# Side-chain changes in a minibinder against a Penicillium ASCH domain-containing protein

A loop lysine, offering both a positive charge and backbone hydrogen bonds, marked the binding site on the target, an ASCH domain-containing protein from Penicillium. The starting design, an 80-residue minibinder, faced it with an acidic first helix and the following loop. All structures, and all gains, losses and unchanged outcomes, were computed rather than measured.

Target sequence: MLLPTKSSSDIFMSIKPEHMRNIASGAKNHEYRGYLLPPSVRRIWFYTTSPVKRLEYVARISAGKPPGNVPNDDGIGNADFNAGKKKSKYGYEIISLWMLKESISLERAISTNILKGAPQKYCWVPVSLIRSRPLDEQHRVISNISEDHPGERKKETR

Starting binder sequence: MEIKLTKKQFLELADEFADEDDIESIKDENGKLVFGFKSPNKYLVKSIGDDYYIIKSEKPKDNSDLYDRIIKKAEELAKQ

Predicted starting complex, target first:
């Protein structure tokens, strides 16, 4: 009762700026970690570390995949992971990605008790934050192309 | 032997390495969140009062590059 209600579907996780840029561009389509996330986790709220130091992106992710279960495409790190060359034990596919219209600095996240500092490993996102940032109101950055394409009736021309 | 950081400097160090798989957040004997390697050296950082000390222990075999990067960054921060 003394702590804000936490979700069981959304986590915070730290990431370096270059990796976040690679995810946002689509060049990196999996995030690799040594931890198996609880099966209830559906989304990562990425905290981009120094020098950015902001919550900027939210990703919908797959369950953890062991080596061999990630496509051997040209996504950054995929082949090395499947070959056992990474120390990471699990790959999480980035299925969708949103950029928050109003990113949240680390300073503000700390002052509002959303974070105590850069997340180590992962920690749970407060339900209140999730409700205040509905994903359908954020900027969709990665949308699988096959979802919205051609034979499309409701889309006119392009 | 030891690198002394203020709380602000420690938070910056922790931020830069927050995404590293082989670092784990643990509480020290004072109840403060610090971090260290999963194995074999659980404590790379120790708190005393409001200050944080980076302990220059034996370099681990498995994480020698990560260890070197952490020590280098801590030394840079301590100069500020």
């Amino acid at each position: 009762m003394l702590l804000p209600t936490k979700s069981s579907s959304d986590i915070f996780m730290s990431i370096k700026p270059e990796h976040m840029r690679n995810i946002a561009s689509g060049a990196k389509n999996h995030e690799y970690r040594g931890y198996l996330l609880p099966p209830s986790v559906r989304r990562i709220w990425f905290y981009t570390t120094s020098p950015v130091k902001r919550l900027e992106y939210v990703a919908r992710i797959s369950a953890g995949k062991p080596p061999g279960n990630v496509p051997n495409d040209d996504g950054i790190g995929n082949a090395d992971f499947n070959a056992g060359k990474k120390k990471s034990k699990y790959g999480y596919e980035i299925i969708s990605l949103w950029m928050l219209k109003e990113s949240i600095s680390l300073e503000r996240a700390i002052s509002t008790n959303i974070l105590k500092g850069a997340p180590q490993k992962y920690c749970w996102v407060p339900v209140s934050l999730i409700r205040s940032r509905p994903l359908d109101e954020q900027h969709r950055v990665i949308s699988n192309i096959s979802e919205d394409h051609p034979g499309e009736r409701k889309k006119e021309t392009r | 032997m030891e690198i002394k950081l203020t709380k602000k400097q420690f938070l910056e160090l922790a931020d830069e390495f927050a995404d590293e798989d082989d670092i784990e957040s643990i509480k020290d004997e004072n109840g403060k969140l610090v971090f260290g390697f999963k194995s074999p050296n659980k404590y790379l950082v120790k708190s005393i009062g409001d200050d944080y000390y980076i302990i220059k222990s034996e370099k681990p075999k498995d994480n020698s590059d990560l260890y070197d990067r952490i020590i280098k960054k801590a030394e840079e921060l301590a100069k500020q």

Each trial changed the binder and was compared with the parent, the best design up to that point.

## 1. p.Glu12Asp and p.Lys38Arg

Binder Glu12, in the first helix, hydrogen-bonded to target Ser50 and formed a salt bridge with target Lys53; binder Lys38, in a loop, had no lasting contact. Predicted affinity was essentially unchanged, and the parent was kept. The shorter Asp12 retained only the salt bridge, suggesting that the hydrogen bond was dispensable. Arg38 lay near the like-charged target Lys121.

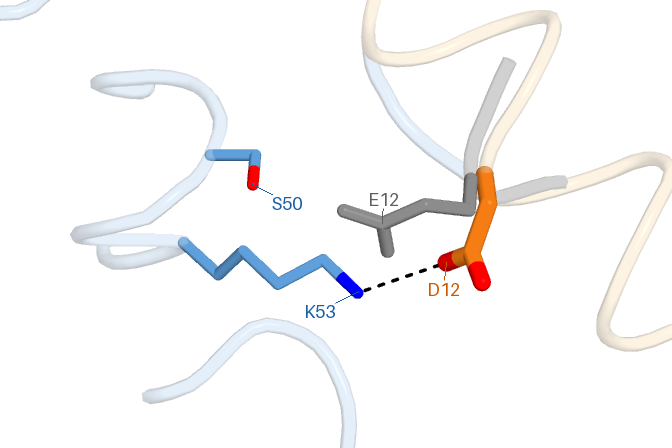
The p.Glu12Asp change, with the old side chain gray, the new one orange, and target Ser50 and Lys53 blue. Here and below, any dashes link polar atoms that lie close in one sampled model; a bond that most other predictions lack is treated as absent in the text.

## 2. p.Lys38Glu and p.Asn63Ser

Of these binder loop residues, Lys38 had no steady partner and Asn63 grazed target Lys87. The variant performed about like the parent in silico and was set aside. Glu38 gained a salt bridge with target Lys121, perhaps offset by the loss of the Lys87 contact and of binder Glu12's hydrogen bond to target Ser50.

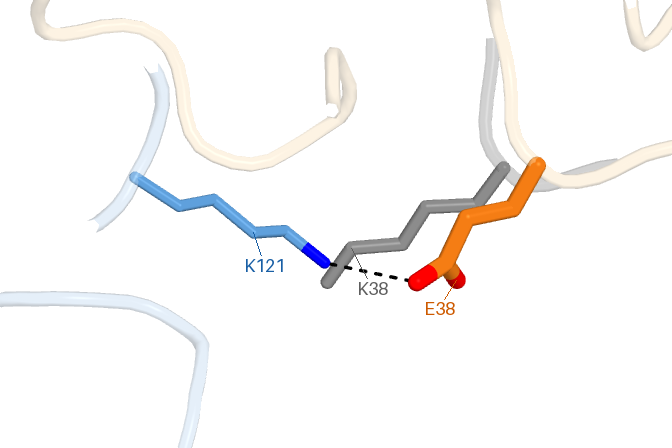
The p.Lys38Glu change beside target Lys121, with the parent superposed on the new pose.

## 3. p.Leu11Glu and p.Arg69Leu

Binder Leu11, in the first helix, made no persistent contact, while Arg69, in the second, sat near target Lys16. The variant was predicted to bind better and became the parent. Neither new residue steadily touched the target. Relief of repulsion between positive charges was a plausible cause, although the changes were not tested separately.

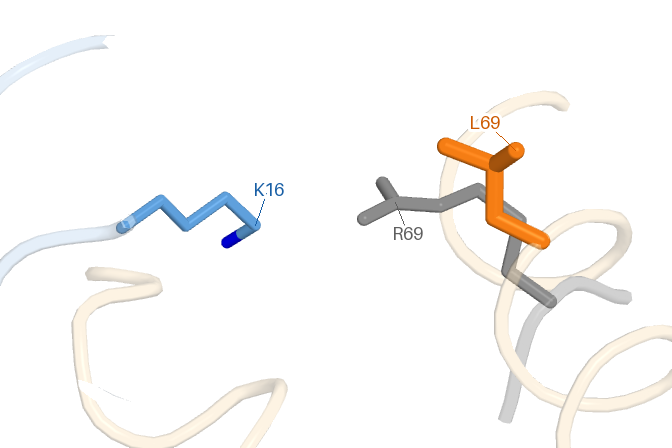
The p.Arg69Leu change with target Lys16.

## 4. p.Asp19Thr and p.Asp21Gln

In the binder's acidic loop, Asp19 lay against target Ser14, Ile15 and Lys16, engaging both the backbone and the charge of that lysine. Binder Asp21 rested on target Arg33 and hydrogen-bonded to the Gly34 backbone. Predicted affinity decreased sharply. Gln21 preserved its predecessor's contacts, but Thr19 lost Lys16, as did binder Glu20, and binder Asp62 and Asn63 lost their bonds to target Lys87. This wider loosening may have caused the decline.

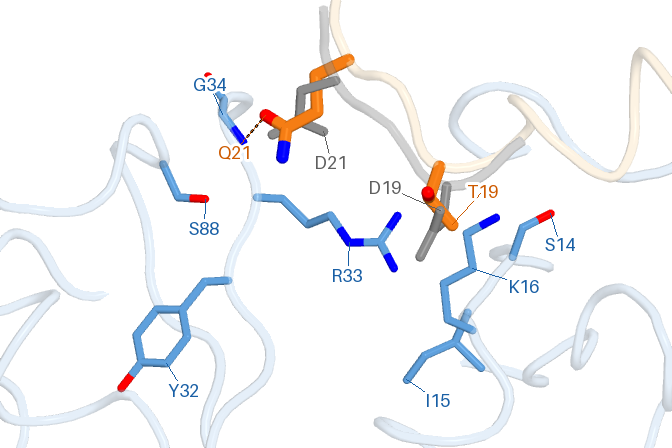
The p.Asp19Thr and p.Asp21Gln changes among target Ser14, Ile15, Lys16, Arg33 and Gly34.

## 5. p.Phe35Glu, p.Pro60Gly and p.Leu69Lys

Binder Phe35 (third strand), Pro60 (a loop) and Leu69 (second helix) all lacked stable target contacts. The variant underperformed in silico. The replacements made none either, but binder Asp62 and Asn63 lost their hydrogen bonds to target Lys87. Glycine may have loosened that loop, or the restored positive charge at position 69 may have been unfavorable.

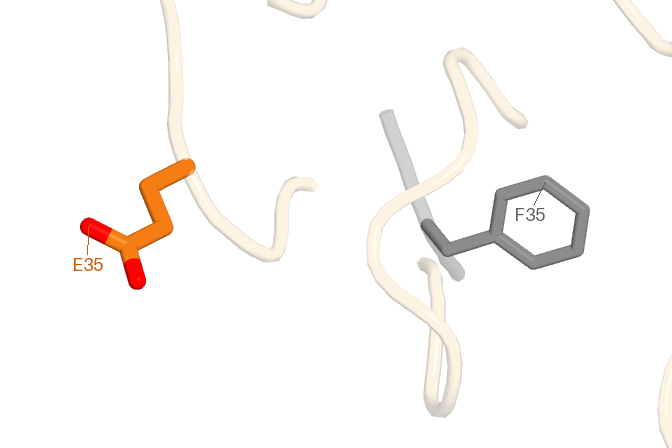
The p.Phe35Glu change, with the parent superposed on the new pose and no target residue nearby.

## 6. p.Thr6Asn, p.Asp19Ser and p.Ser25Asn

Binder Thr6, in a loop, had no regular partner, Asp19 engaged target Ser14 through Lys16, and binder Ser25, in the second strand, brushed target Gln120. Predicted affinity held about level, and the parent stayed. Ser19 lost Lys16, just as threonine had, while Asn25 made a backbone hydrogen bond to Gln120. That bond may have compensated, or the small serine may have fitted more easily than branched threonine.

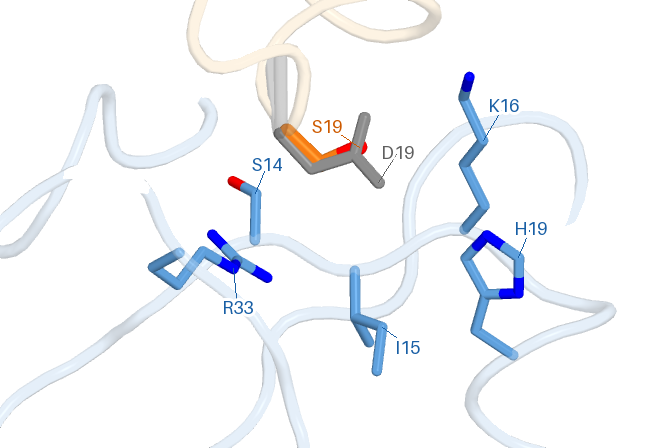
The p.Asp19Ser change with target Ser14, Ile15 and Lys16.

## 7. p.Asp15Tyr, p.Glu20Arg and p.Asp62Asn

Binder Asp15, in the first helix, nestled against target Tyr47, Thr49 and Lys53, hydrogen-bonding to Tyr47 and the Ser50 backbone. In the binder's loops, Glu20 paired with target Lys16, and Asp62 made a backbone hydrogen bond to target Lys87. The variant was predicted to bind far worse and could not be placed reliably. Crowding by tyrosine and repulsion between arginine and Lys16 were both possible causes.

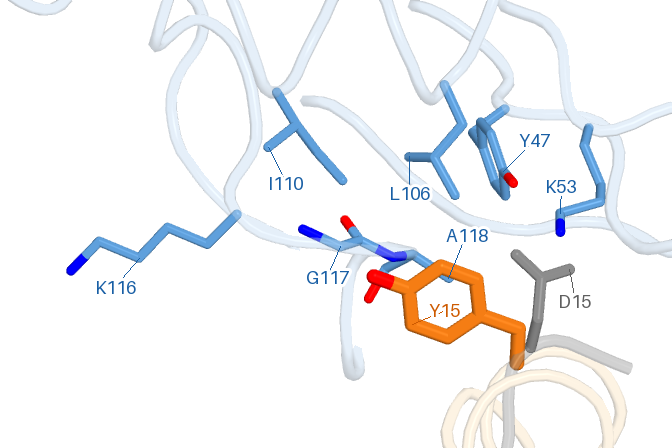
The p.Asp15Tyr change, overlaid on the parent's pose near target Tyr47, Lys53 and Leu106.

## 8. p.Asp15Thr, p.Ser25Phe and p.Asn63Leu

Binder Asp15 bonded to target Tyr47 and Ser50, binder Ser25 skimmed target Gln120, and binder Asn63 hydrogen-bonded to target Lys87. This combination underperformed badly in silico. No dependable pose emerged. Together with trial 7, this suggested a need for aspartate at position 15, though neither trial isolated it.

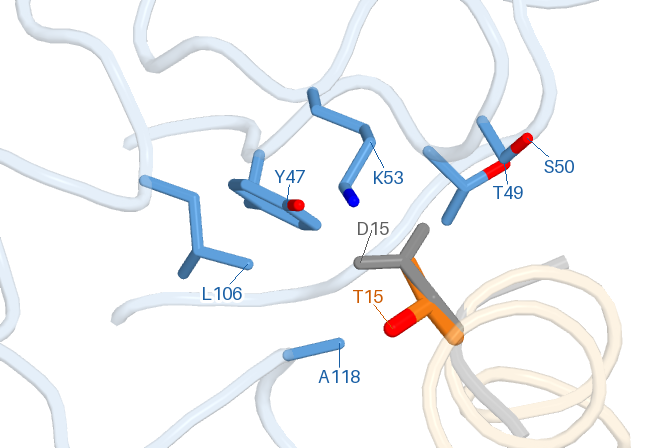
The p.Asp15Thr change, overlaid on the parent's pose near target Tyr47, Thr49, Ser50 and Lys53.

## 9. p.Ile26Thr

Binder Ile26, in the second strand, had no sustained target contact. The change left predicted affinity about the same and was not adopted. Thr26 also lacked a partner, and new packing between binder Glu12 and target Ser50 apparently mattered little.

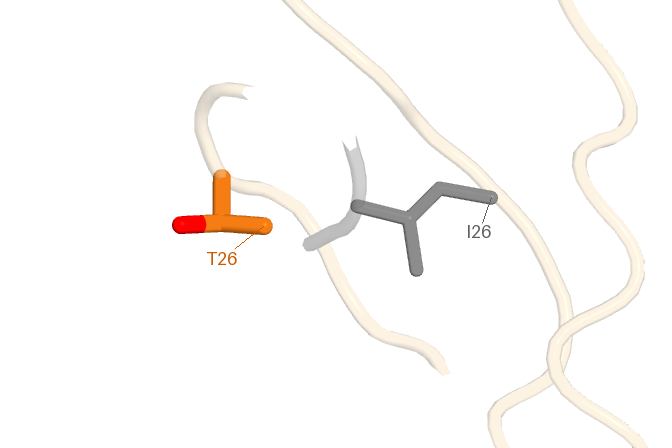
The p.Ile26Thr change, with the parent superposed on the new pose and no target residue in range.

## 10. p.Glu12His and p.Asp19Gln

Binder Glu12 and Asp19 formed salt bridges with target Lys53 and Lys16, respectively. The variant was predicted to bind much more weakly. His12 only grazed target Ser50, while Gln19 kept the Lys16 backbone bond and reached target Arg33. Binder Asp15 gained a bond to Ser50, and binder Asp62 lost its bond to target Lys87. Removing both salt bridges probably hurt at this lysine-rich site.

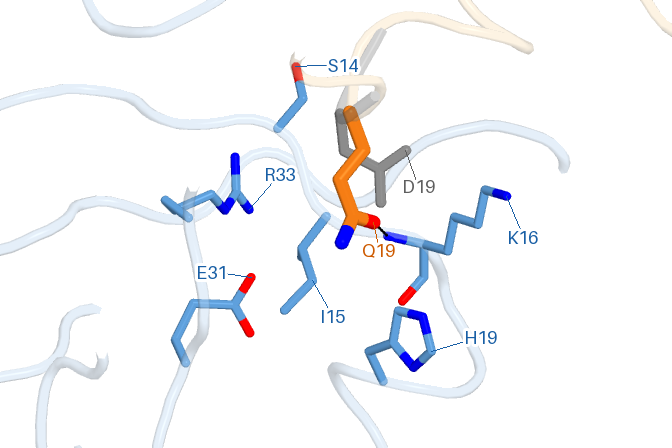
The p.Asp19Gln change with target Ser14, Ile15, Lys16 and Arg33.

## 11. p.Ala18Ser, p.Asp21Phe and p.Ser25Gln

Binder loop residue Ala18 lightly touched target Ser14, Thr49 and Ala118 through Gln120. Binder Asp21 met target Arg33 and Gly34, and binder Ser25 brushed Gln120. Predicted affinity decreased steeply, and the binding geometry was uncertain. A bulky phenylalanine may have suited the polar patch poorly, but the other changes could also have been responsible.

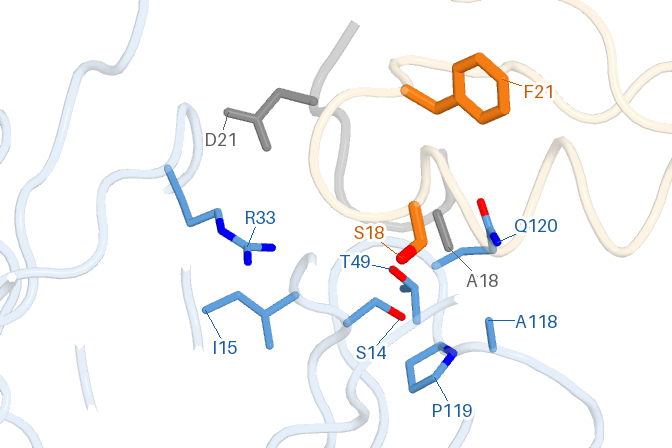
The p.Asp21Phe and p.Ala18Ser changes, overlaid on the parent's pose near target Ser14, Arg33 and Gln120.

## 12. p.Phe10Leu

Binder Phe10, in the first helix, made no lasting target contact. The variant outperformed the parent in silico and replaced it. Leu10 made none either, so contacts did not explain the gain; altered packing within the binder was one possibility.

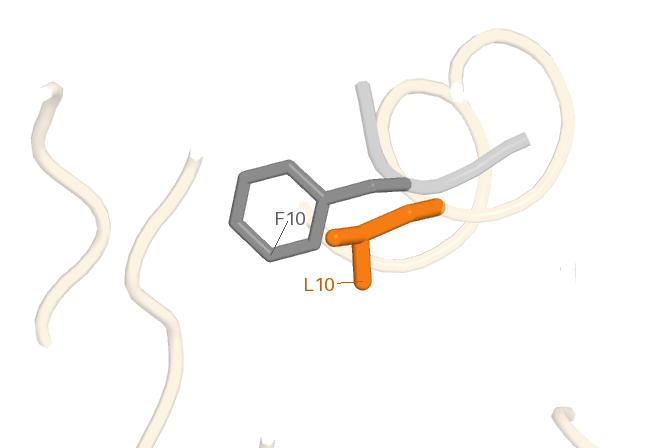
The p.Phe10Leu change, with no target residue close enough to show.

## 13. p.Glu12Arg, p.Asp19His and p.Ser25Ala

Binder Glu12 and Asp19 still paired with target Lys53 and Lys16, and binder Ser25 now made a backbone hydrogen bond to target Gln120. Much weaker binding was predicted, with no trustworthy pose. Losing both acids while placing arginine near Lys53 likely spoiled the charge match.

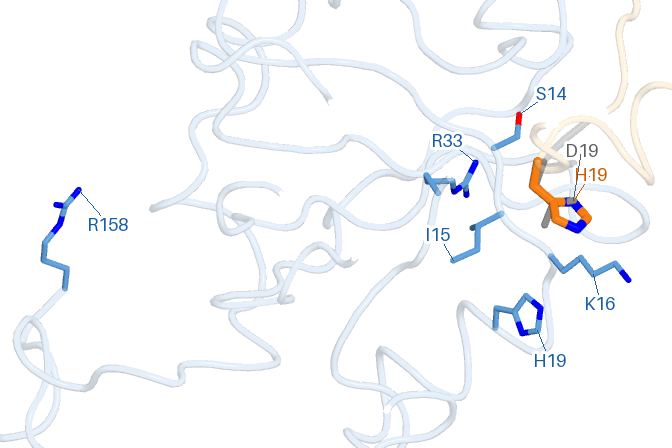
The p.Asp19His change with target Ser14, Ile15, Lys16 and Arg33.

## 14. p.Glu16Tyr, p.Ile26Thr and p.Lys56Leu

Binder Glu16, in the first helix, only skimmed target Lys16, Thr49 and Ser50; binder Ile26 and loop residue Lys56 had no steady partners. Predicted affinity increased, and all three changes were carried forward. Tyr16 lay against target Lys16, Pro17, Glu18 and Ser50, with a hydrogen bond to Glu18 and a backbone hydrogen bond to Thr49. Binder Phe17 also settled against Lys16. The aromatic ring probably filled underused surface, since Thr26 and Leu56 made no stable contact, but its contribution was not isolated.

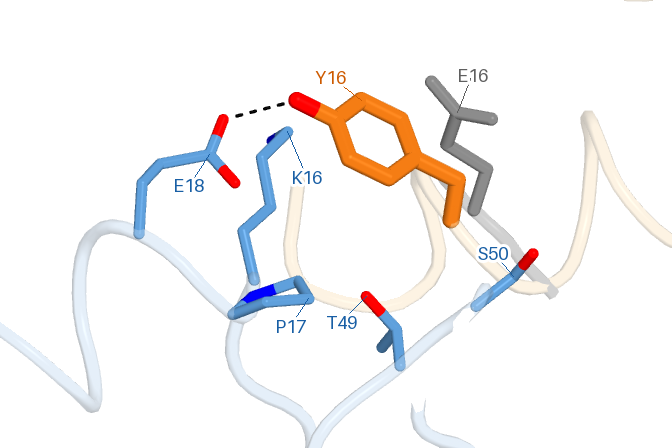
The p.Glu16Tyr change with target Lys16, Pro17, Glu18, Thr49 and Ser50.

## 15. p.Ala18Ser and p.Asp19Leu

Binder Ala18 made glancing contacts, including target Ser14 and Thr49, while binder Asp19 held target Lys16. The variant was predicted to bind far worse, and its position could not be assigned confidently. Leucine's side chain could supply neither a salt bridge nor a hydrogen bond and was bulkier than the tolerated serine, a plausible liability, although Ser18 may have contributed.

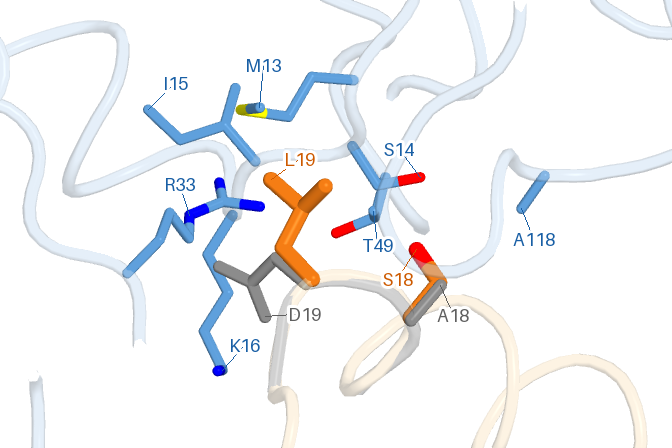
The p.Asp19Leu and p.Ala18Ser changes, overlaid on the parent's pose near target Ser14, Ile15, Lys16 and Thr49.

## 16. p.Tyr16Gln and p.Asp19Gln

Binder Tyr16 covered target Lys16 through Glu18 and Ser50, and binder Asp19 paired with Lys16. A large decrease in predicted affinity followed. Gln16 scarcely reached Lys16 and Ser50, and binder Glu12, Asp15 and Phe17 lost packing contacts. Gln19 gave up the salt bridge but hydrogen-bonded to target Glu31, while binder Ser25 gained a backbone bond to target Gln120. These additions apparently could not replace the lost packing and charge pairing.

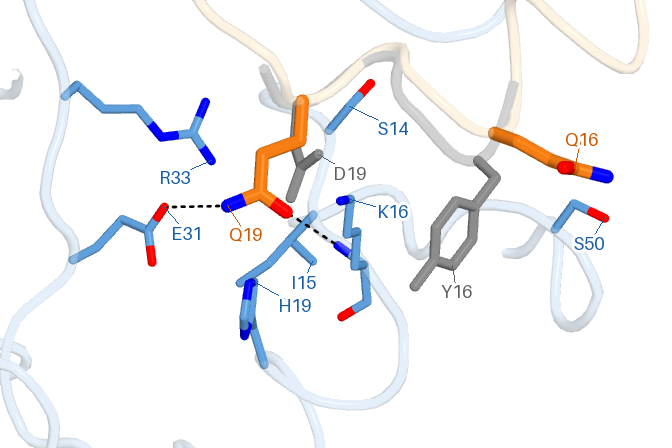
The p.Asp19Gln and p.Tyr16Gln changes with target Lys16, Glu31, Arg33 and Ser50.

## Final design and target preferences

The best design came from trial 14 and was predicted to bind far more tightly than the start. It carried p.Phe10Leu, p.Leu11Glu, p.Glu16Tyr, p.Ile26Thr, p.Lys56Leu and p.Arg69Leu.

Final binder sequence: MEIKLTKKQLEELADYFADEDDIESTKDENGKLVFGFKSPNKYLVKSIGDDYYIILSEKPKDNSDLYDLIIKKAEELAKQ

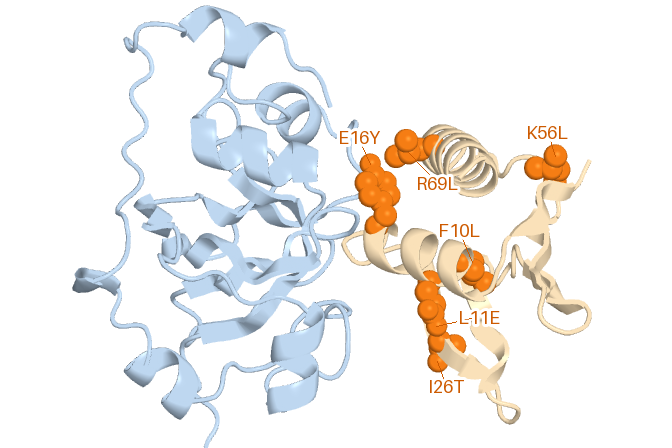
The final complex, with the target pale blue, the binder pale orange and the changed side chains as orange spheres.

The predictions favored an acidic binder face organized around target Lys16, with binder Asp19 and Glu20 pairing with its charge and the aromatic Tyr16 and Phe17 packed against it. Binder Asp15 supplied a short hydrogen-bond acceptor for target Tyr47 and Ser50, and binder Asp21 bonded to the backbone of target Gly34. Either acid at binder position 12 suited target Lys53, while binder Asp22 and Asn63 engaged target Lys87. Away from direct contact, leucine was favored over phenylalanine at binder position 10.

The predictions disfavored designs that replaced binder Asp15 or Asp21, removed the acid at position 12, placed a branched or larger residue at 19, or carried a positive charge at 69. Because these liabilities appeared in combined changes, their individual weights remained uncertain.